# Minibinder design against a Streptomyces RICIN domain-containing protein

Target sequence: MPKLRVLVIGDEYISVDVPDETFITLTKNPNLTFDVSGASKDAGAAAILWNLHRGANQRWKIQAVTGSRFRIVSAHSGLCLTLGGDGMGPVTQVPAKDGDYTQLWWLRSVDGGFEIANGEYISRIAAETATAGKPLKGFHGDDGSRIWTFTAV

Starting binder: MSEEIKEKLKELEEEIEEFIDKYVLNFHFKNPEKIKKVRKLFKKIMKILRKIEKILEENKEKDGNLEEIIEEFKEEIEELKEEFKEIQ

Backbone model:
Amino acid sequence: MPKLRVLVIGDEYISVDVPDETFITLTKNPNLTFDVSGASKDAGAAAILWNLHRGANQRWKIQAVTGSRFRIVSAHSGLCLTLGGDGMGPVTQVPAKDGDYTQLWWLRSVDGGFEIANGEYISRIAAETATAGKPLKGFHGDDGSRIWTFTAV
Amino acid sequence: MSEEIKEKLKELEEEIEEFIDKYVLNFHFKNPEKIKKVRKLFKKIMKILRKIEKILEENKEKDGNLEEIIEEFKEEIEELKEEFKEIQ
Repeated sequence: MPKLRVLVIGDEYISVDVPDETFITLTKNPNLTFDVSGASKDAGAAAILWNLHRGANQRWKIQAVTGSRFRIVSAHSGLCLTLGGDGMGPVTQVPAKDGDYTQLWWLRSVDGGFEIANGEYISRIAAETATAGKPLKGFHGDDGSRIWTFTAV
Repeated sequence: MSEEIKEKLKELEEEIEEFIDKYVLNFHFKNPEKIKKVRKLFKKIMKILRKIEKILEENKEKDGNLEEIIEEFKEEIEELKEEFKEIQ
């Protein structure tokens, strides 16, 4: 089980065990999950919010890298999530690349779940609204569609 | 490089990550002007982190030069920490 360092309210670190293979669901609506659009195995394919159907394109492996940072690897494609558009663009899948901080992420523990912040841009993964089909994007705001739960497959 | 120097570099790396976790990720991203300032400072501190990681990975520098580089990193890190706190 990979362990991640996570900042908790009160300025203390804890180790958080994440499942070896996980869904990443909206904390407020567990039927909405991270999904590789169209079940694509291509680099550049978008990650979207979609209805949970438990398919391989909705399953993720959390790959700890260094410190508190990790990759989010598609169990379907073997590609990892990255952020473009100067930190406010779409979340897409790409090959793993050492030293590329756009594909590294941080967890921030918040009320009931986690925010997932980008290692290059510090913006957080969110959907504009809690609606199936919405692209996952980078946000700097405190939009409520940004709090995630890691659920064992 | 010596084990003492490796440990000093790892301590700086840990210090940077702890600061990011405590201050940068806790920064409220409601003010667009402050977001721009935070991102600028974040890029600077991440550059130092990347340099430390590269030195540790490549293991090419000699201890005498590394002690001076470590002291320069310490000074830069403290300056950036103060700048981050002033934005808050």

All structures and binding outcomes here are computational predictions, and none has been measured.

## Helix 1 and its far end

The first candidate combines E17N and E18I and scores about the same as the starting design, which remains the baseline. Binder Asn17 keeps a hydrogen bond to target Arg69 where glutamate made a salt bridge, and Ile18 only grazes target Tyr13, against which Glu18 packed.

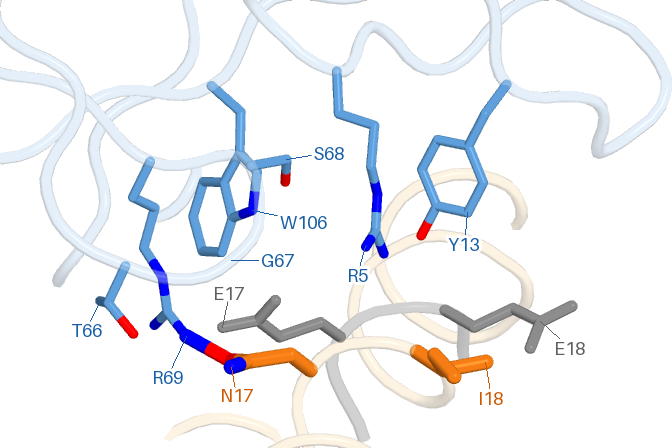
E17N and E18I near target Tyr13 and Arg69, with old side chains gray, new ones orange and target residues blue. Here and below, any dashes link polar atoms that lie close in one sampled model; the text counts only contacts that most of the models share.

F29Y, K30E and I35R together leave the modelled interface about level and are dropped. Binder position 29 loses target Ile122, Arg124 and His140, position 30 loses its salt bridge to target Asp142, and position 35 loosens from target His140. These contacts appear to contribute little.

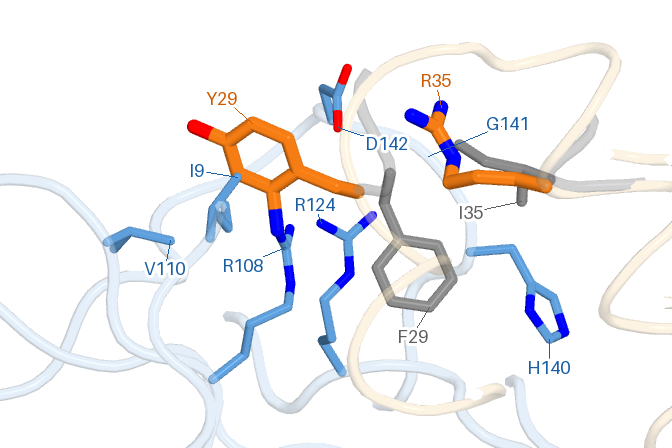
F29Y and I35R near target Arg124 and His140, with the old binder overlaid on the new pose.

E18K with R50K is expected to enhance affinity greatly and becomes the baseline. Binder Lys18 adds target Leu7 to the existing Tyr13 contact, while Lys50 keeps arginine's contacts with target Tyr101 and Glu120. Binder Glu13 gains salt bridges to target Arg5 and Arg69, and binder Asp21 leaves target Tyr13 and Ser68. Helix 1 may sit better, though neither replacement is tested alone.

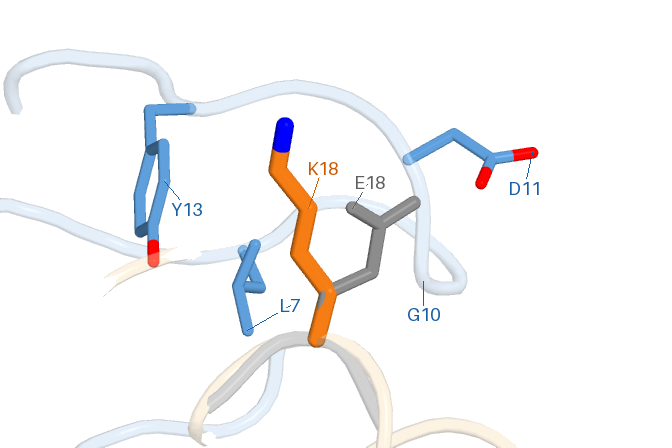
E18K near target Leu7, Asp11 and Tyr13, with the old binder overlaid on the new pose.

## Helix 1 along target Leu7, Tyr13 and Trp106

With D21L, L25A and G64K, the modelled interface deteriorates, so the baseline stands. Binder Leu21 trades a salt bridge to target Arg108 for packing against that residue and Trp106. The small Ala25 loses leucine's contacts with target Trp106 and Arg124, and binder position 64 stays off the interface. Either the lost charge pairing or the lost bulk could be responsible.

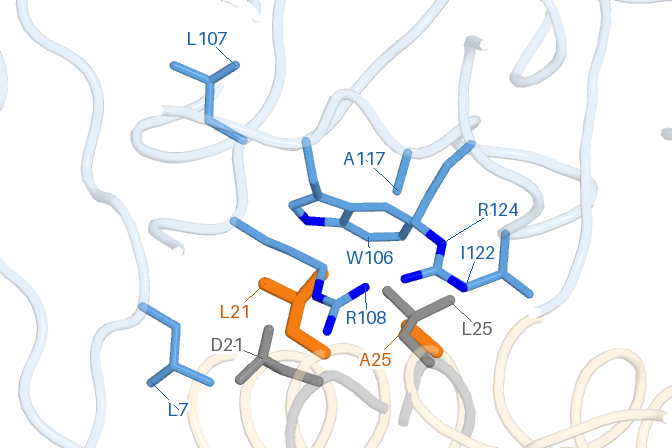
D21L and L25A among target Leu7, Trp106, Arg108 and Ile122.

The candidate carrying E13Q, F29Y and G64K is superior by the score, and all three are kept. Binder Gln13 hydrogen-bonds to target Thr66 in place of salt bridges to Arg5 and Arg69. Binder Tyr29 gives up phenylalanine's packing against target Ile122 and His140, and Lys64 has no lasting partner. The contacts do not readily explain the gain.

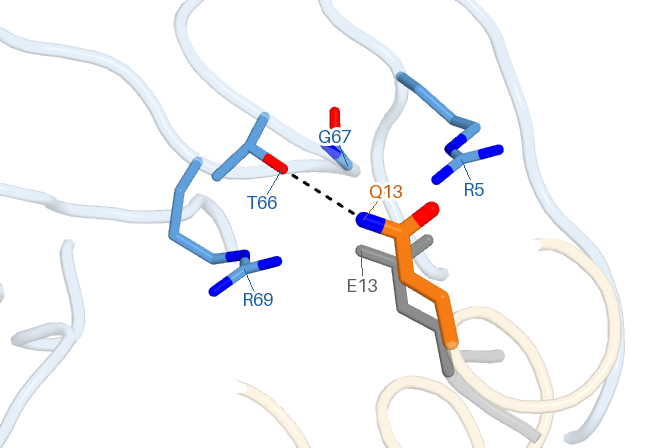
E13Q beside target Arg5, Thr66 and Arg69.

D21T alone is expected to reduce affinity sharply and is discarded. Binder Thr21 still meets target Leu7 and adds packing against Trp106 and Arg108, but forfeits the salt bridge to Arg108. A short, β-branched side chain, poorly suited to a helix, may offer too little in return.

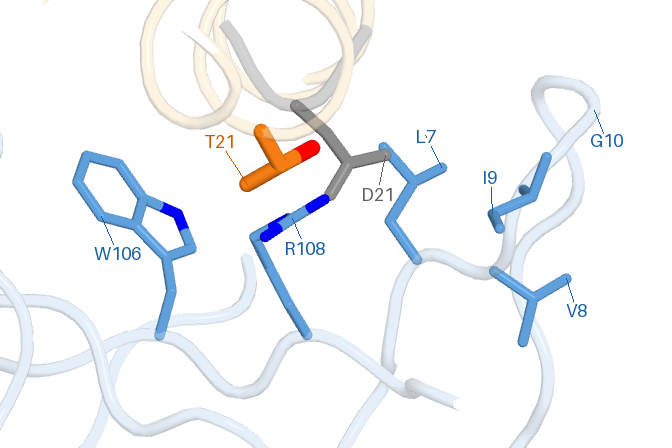
D21T beside target Leu7, Trp106 and Arg108.

With E14A, D21L and I35S, the modelled interface improves, giving a new baseline. Binder Leu21 exchanges the salt bridge for packing across target Leu7, Trp106 and Arg108. Threonine touched the same residues, but leucine is larger and favors helices, which may explain the difference. Binder Ala14 loses a salt bridge to target Arg5 and meets Tyr13 through its backbone, while Ser35 scarcely reaches target His140. D21L also appeared in an inferior candidate, so its accompanying replacements seem to matter.

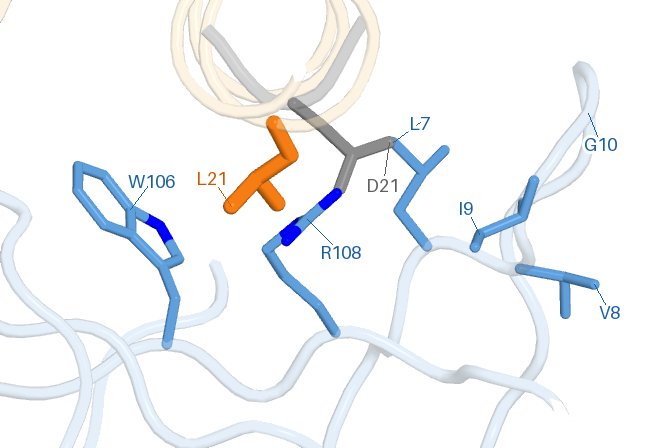
D21L beside target Leu7, Trp106 and Arg108.

K18D makes no appreciable difference to the score and is not adopted. Binder Asp18 loses lysine's contacts with target Asp11 but keeps those with Tyr13, suggesting that positive charge here is dispensable.

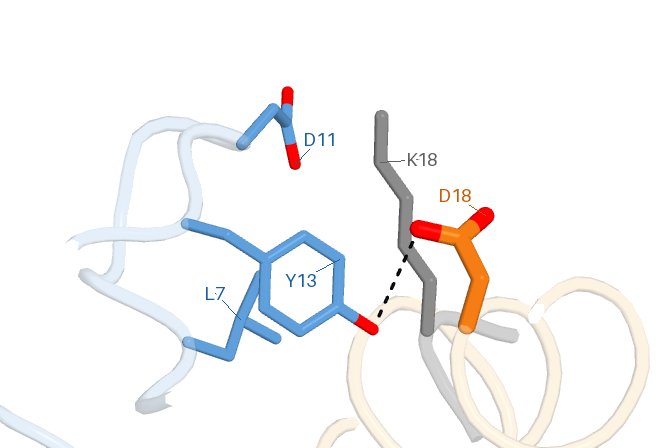
K18D near target Leu7, Asp11 and Tyr13.

Combining I20R, L25Q and K30E gives a candidate far inferior by the score. Binder Arg20 still lies against target Trp106, Gln25 adds a hydrogen bond to the backbone of target Ile122, and Glu30 loses a faint contact with target Asp142. The binder shifts, and its residues 13 and 17 lose contacts along the target's Thr66 to Ser68 stretch. Polar side chains at 20 and 25 probably suit their nonpolar partners poorly, and the baseline is retained.

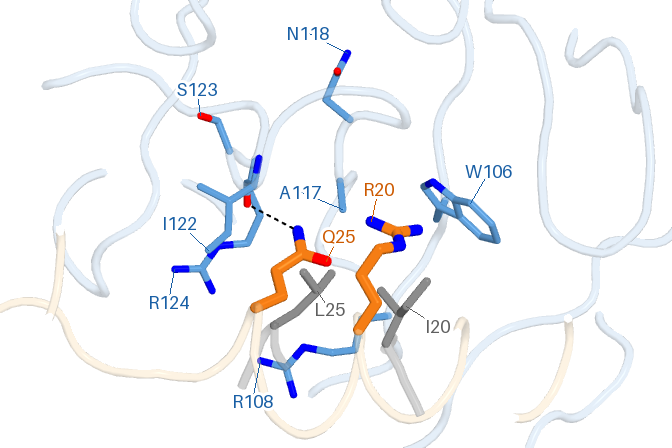
L25Q and I20R near target Trp106, Arg108 and Ile122.

## The polar contacts at target Arg69 and Asp86

E53D is expected to enhance affinity and is carried forward. Like glutamate, binder Asp53 forms a salt bridge with target Arg69 and a hydrogen bond with Tyr101. Binder Leu49 now also rests against that arginine, so the shorter acid may allow a snugger fit.

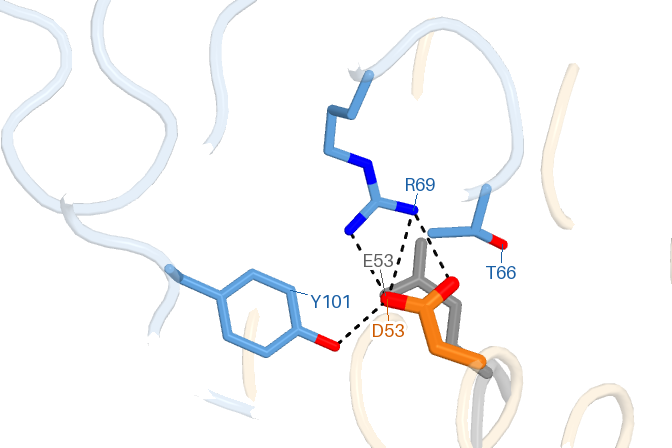
E53D beside target Thr66, Arg69 and Tyr101.

Under A14S, R39K and D53A, the modelled interface deteriorates severely, and the set is rejected. Binder Ser14 preserves the backbone hydrogen bond to target Tyr13. However, Lys39 lacks arginine's salt bridge to target Asp86, and Ala53 cannot make the polar bonds to target Arg69 and Tyr101. These losses on helix 2 are the likely cause, although their shares cannot be separated.

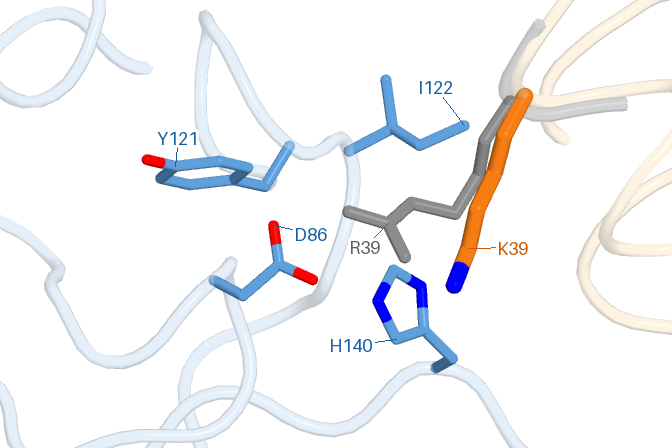
R39K near target Asp86 and His140.

Q13L, E17M and R39L are together expected to reduce affinity greatly, leaving the baseline in place. Binder Leu13 loses the hydrogen bond to target Thr66. Binder Met17 retains packing against target Trp106 but none of glutamate's polar bonds to Ser68, Arg69 and Trp106. Binder Leu39 leaves target Asp86 and His140 for Ile122. Nonpolar contact seems a poor substitute for this polar network.

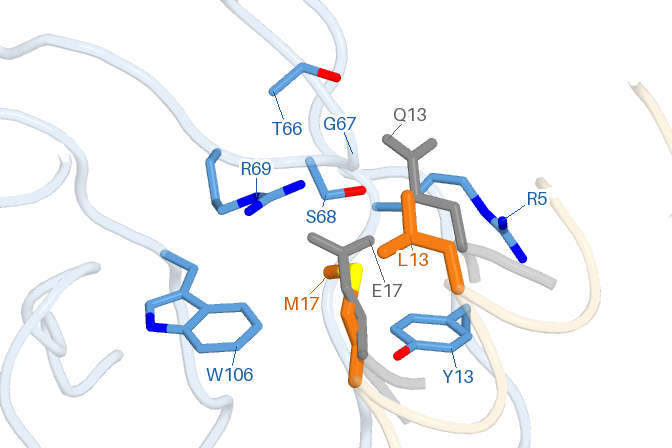
E17M and Q13L near target Thr66, Ser68, Arg69 and Trp106.

A14G leaves predicted affinity essentially unchanged, and alanine stays. The binder's hydrogen bond from this position to target Tyr13 uses the backbone, so it survives removal of the side chain.

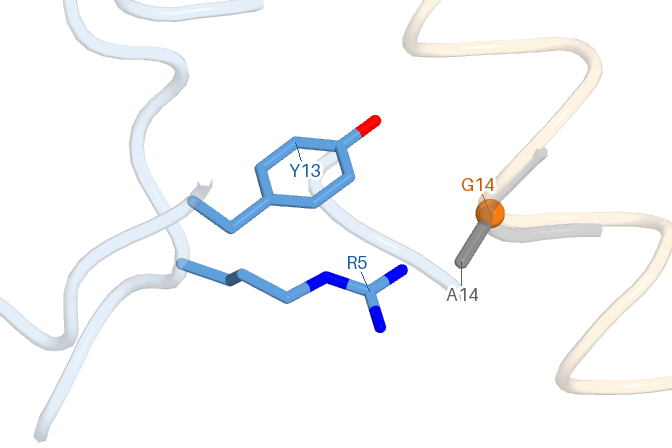
A14G beside target Arg5 and Tyr13.

The candidate with R39K, D53V and E57I is markedly inferior by the score and is set aside. Binder Lys39 again fails to pair with target Asp86, and Val53 touches target Thr66 instead of bonding to Arg69 and Tyr101. Binder Ile57 removes a negative charge near target Asp98, but any relief appears outweighed by the missing salt bridges.

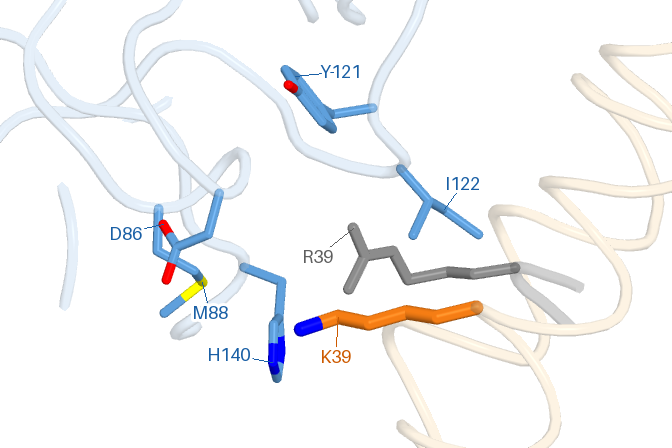
R39K near target Asp86, Ile122 and His140.

With L49Q, the modelled interface deteriorates, so leucine remains. Binder Gln49 only brushes target Arg69, and binder Glu17 loses its salt bridge to the same residue. Leucine's packing may hold the arginine where the binder's acids can reach it.

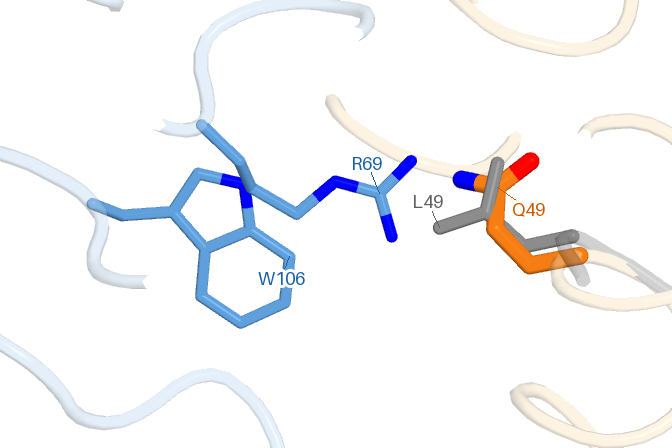
L49Q beside target Arg69 and Trp106.

## The edges and center of the helix 1 face

K30A is neutral by the score and is not kept. Neither lysine nor alanine at binder position 30 does more than skim target Asp142, so there is apparently little to lose.

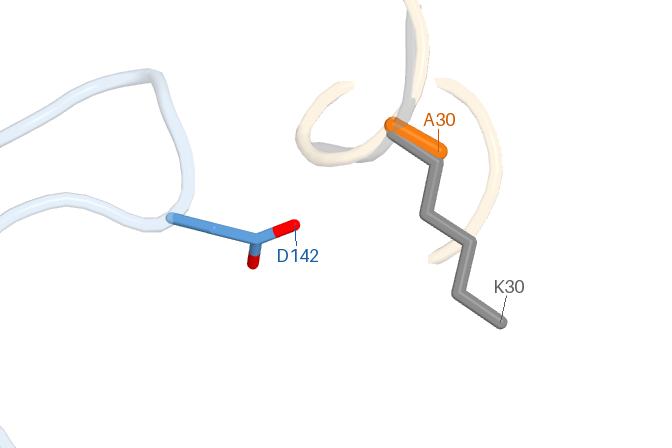
K30A near target Asp142.

Pairing Q13E with A14L yields about the same predicted affinity, and the baseline holds. Binder Glu13 keeps the hydrogen bond to target Thr66 and adds bonds to Gly67 and Arg69, while Leu14 adds packing against target Arg5, Tyr13 and Gly67. The extra contacts bring no evident benefit.

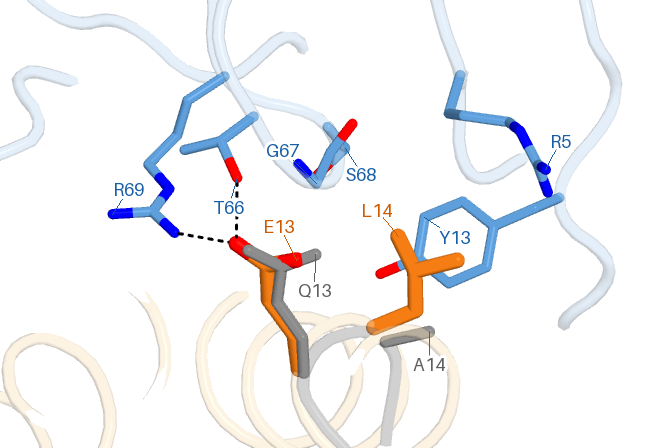
Q13E and A14L near target Arg5, Tyr13, Thr66 and Arg69.

L21P is expected to reduce affinity substantially and is rejected. Binder Pro21 still touches target Leu7 but loses Trp106 and Arg108. Proline also lacks the backbone amide hydrogen that helical hydrogen bonding requires, so it may distort helix 1.

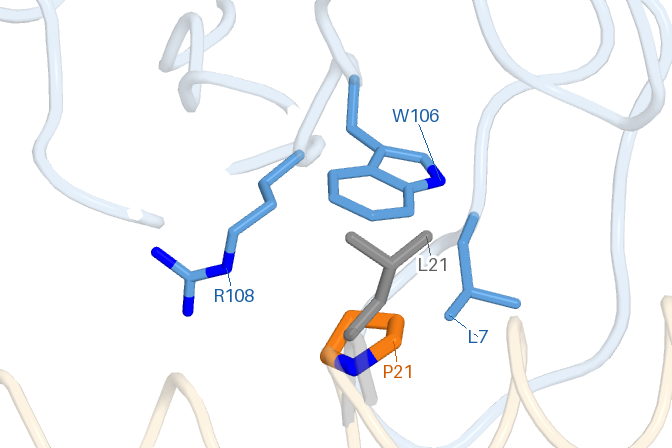
L21P beside target Leu7, Trp106 and Arg108.

## The whole interface

The best design is the baseline established by E53D. It carries E13Q, E14A, E18K, D21L, F29Y, I35S, R50K, E53D and G64K, is far superior to the start by the score, and has a confidently predicted interface.

Final binder: MSEEIKEKLKELQAEIEKFILKYVLNFHYKNPEKSKKVRKLFKKIMKILKKIDKILEENKEKDKNLEEIIEEFKEEIEELKEEFKEIQ

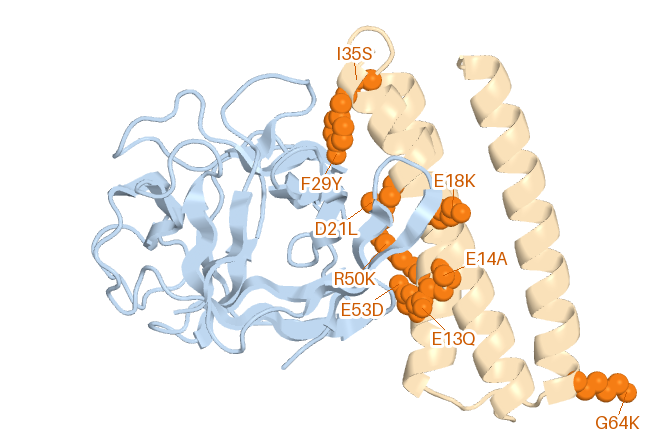
The final complex, with the target pale blue, the binder pale orange and side chains that differ from the start as orange spheres.

The predictions favor a nonpolar center, with binder Ile20, Leu21, Leu25 and Phe42 covering target Leu7, Trp106, Arg108 and Ile122. Beside it, target Arg69 is best served by acids at binder positions 17 and 53, preferably aspartate at 53, with Leu49 packed against it. Arginine at binder position 39 reaches target Asp86, which lysine and leucine do not. Binder Lys50 pairs with target Glu120 and joins Met46 against target Tyr101. Several of these preferences rest on combined replacements, and positions 42 and 46 are never varied.

Binder positions 14 and 30 look permissive, position 18 accepts lysine or aspartate, and position 13 accommodates glutamine or glutamate. The predictions disfavor threonine or proline at 21, glutamine at 49, polar replacements at 20 and 25 together, and combinations that strip the salt bridges from 17, 39 and 53.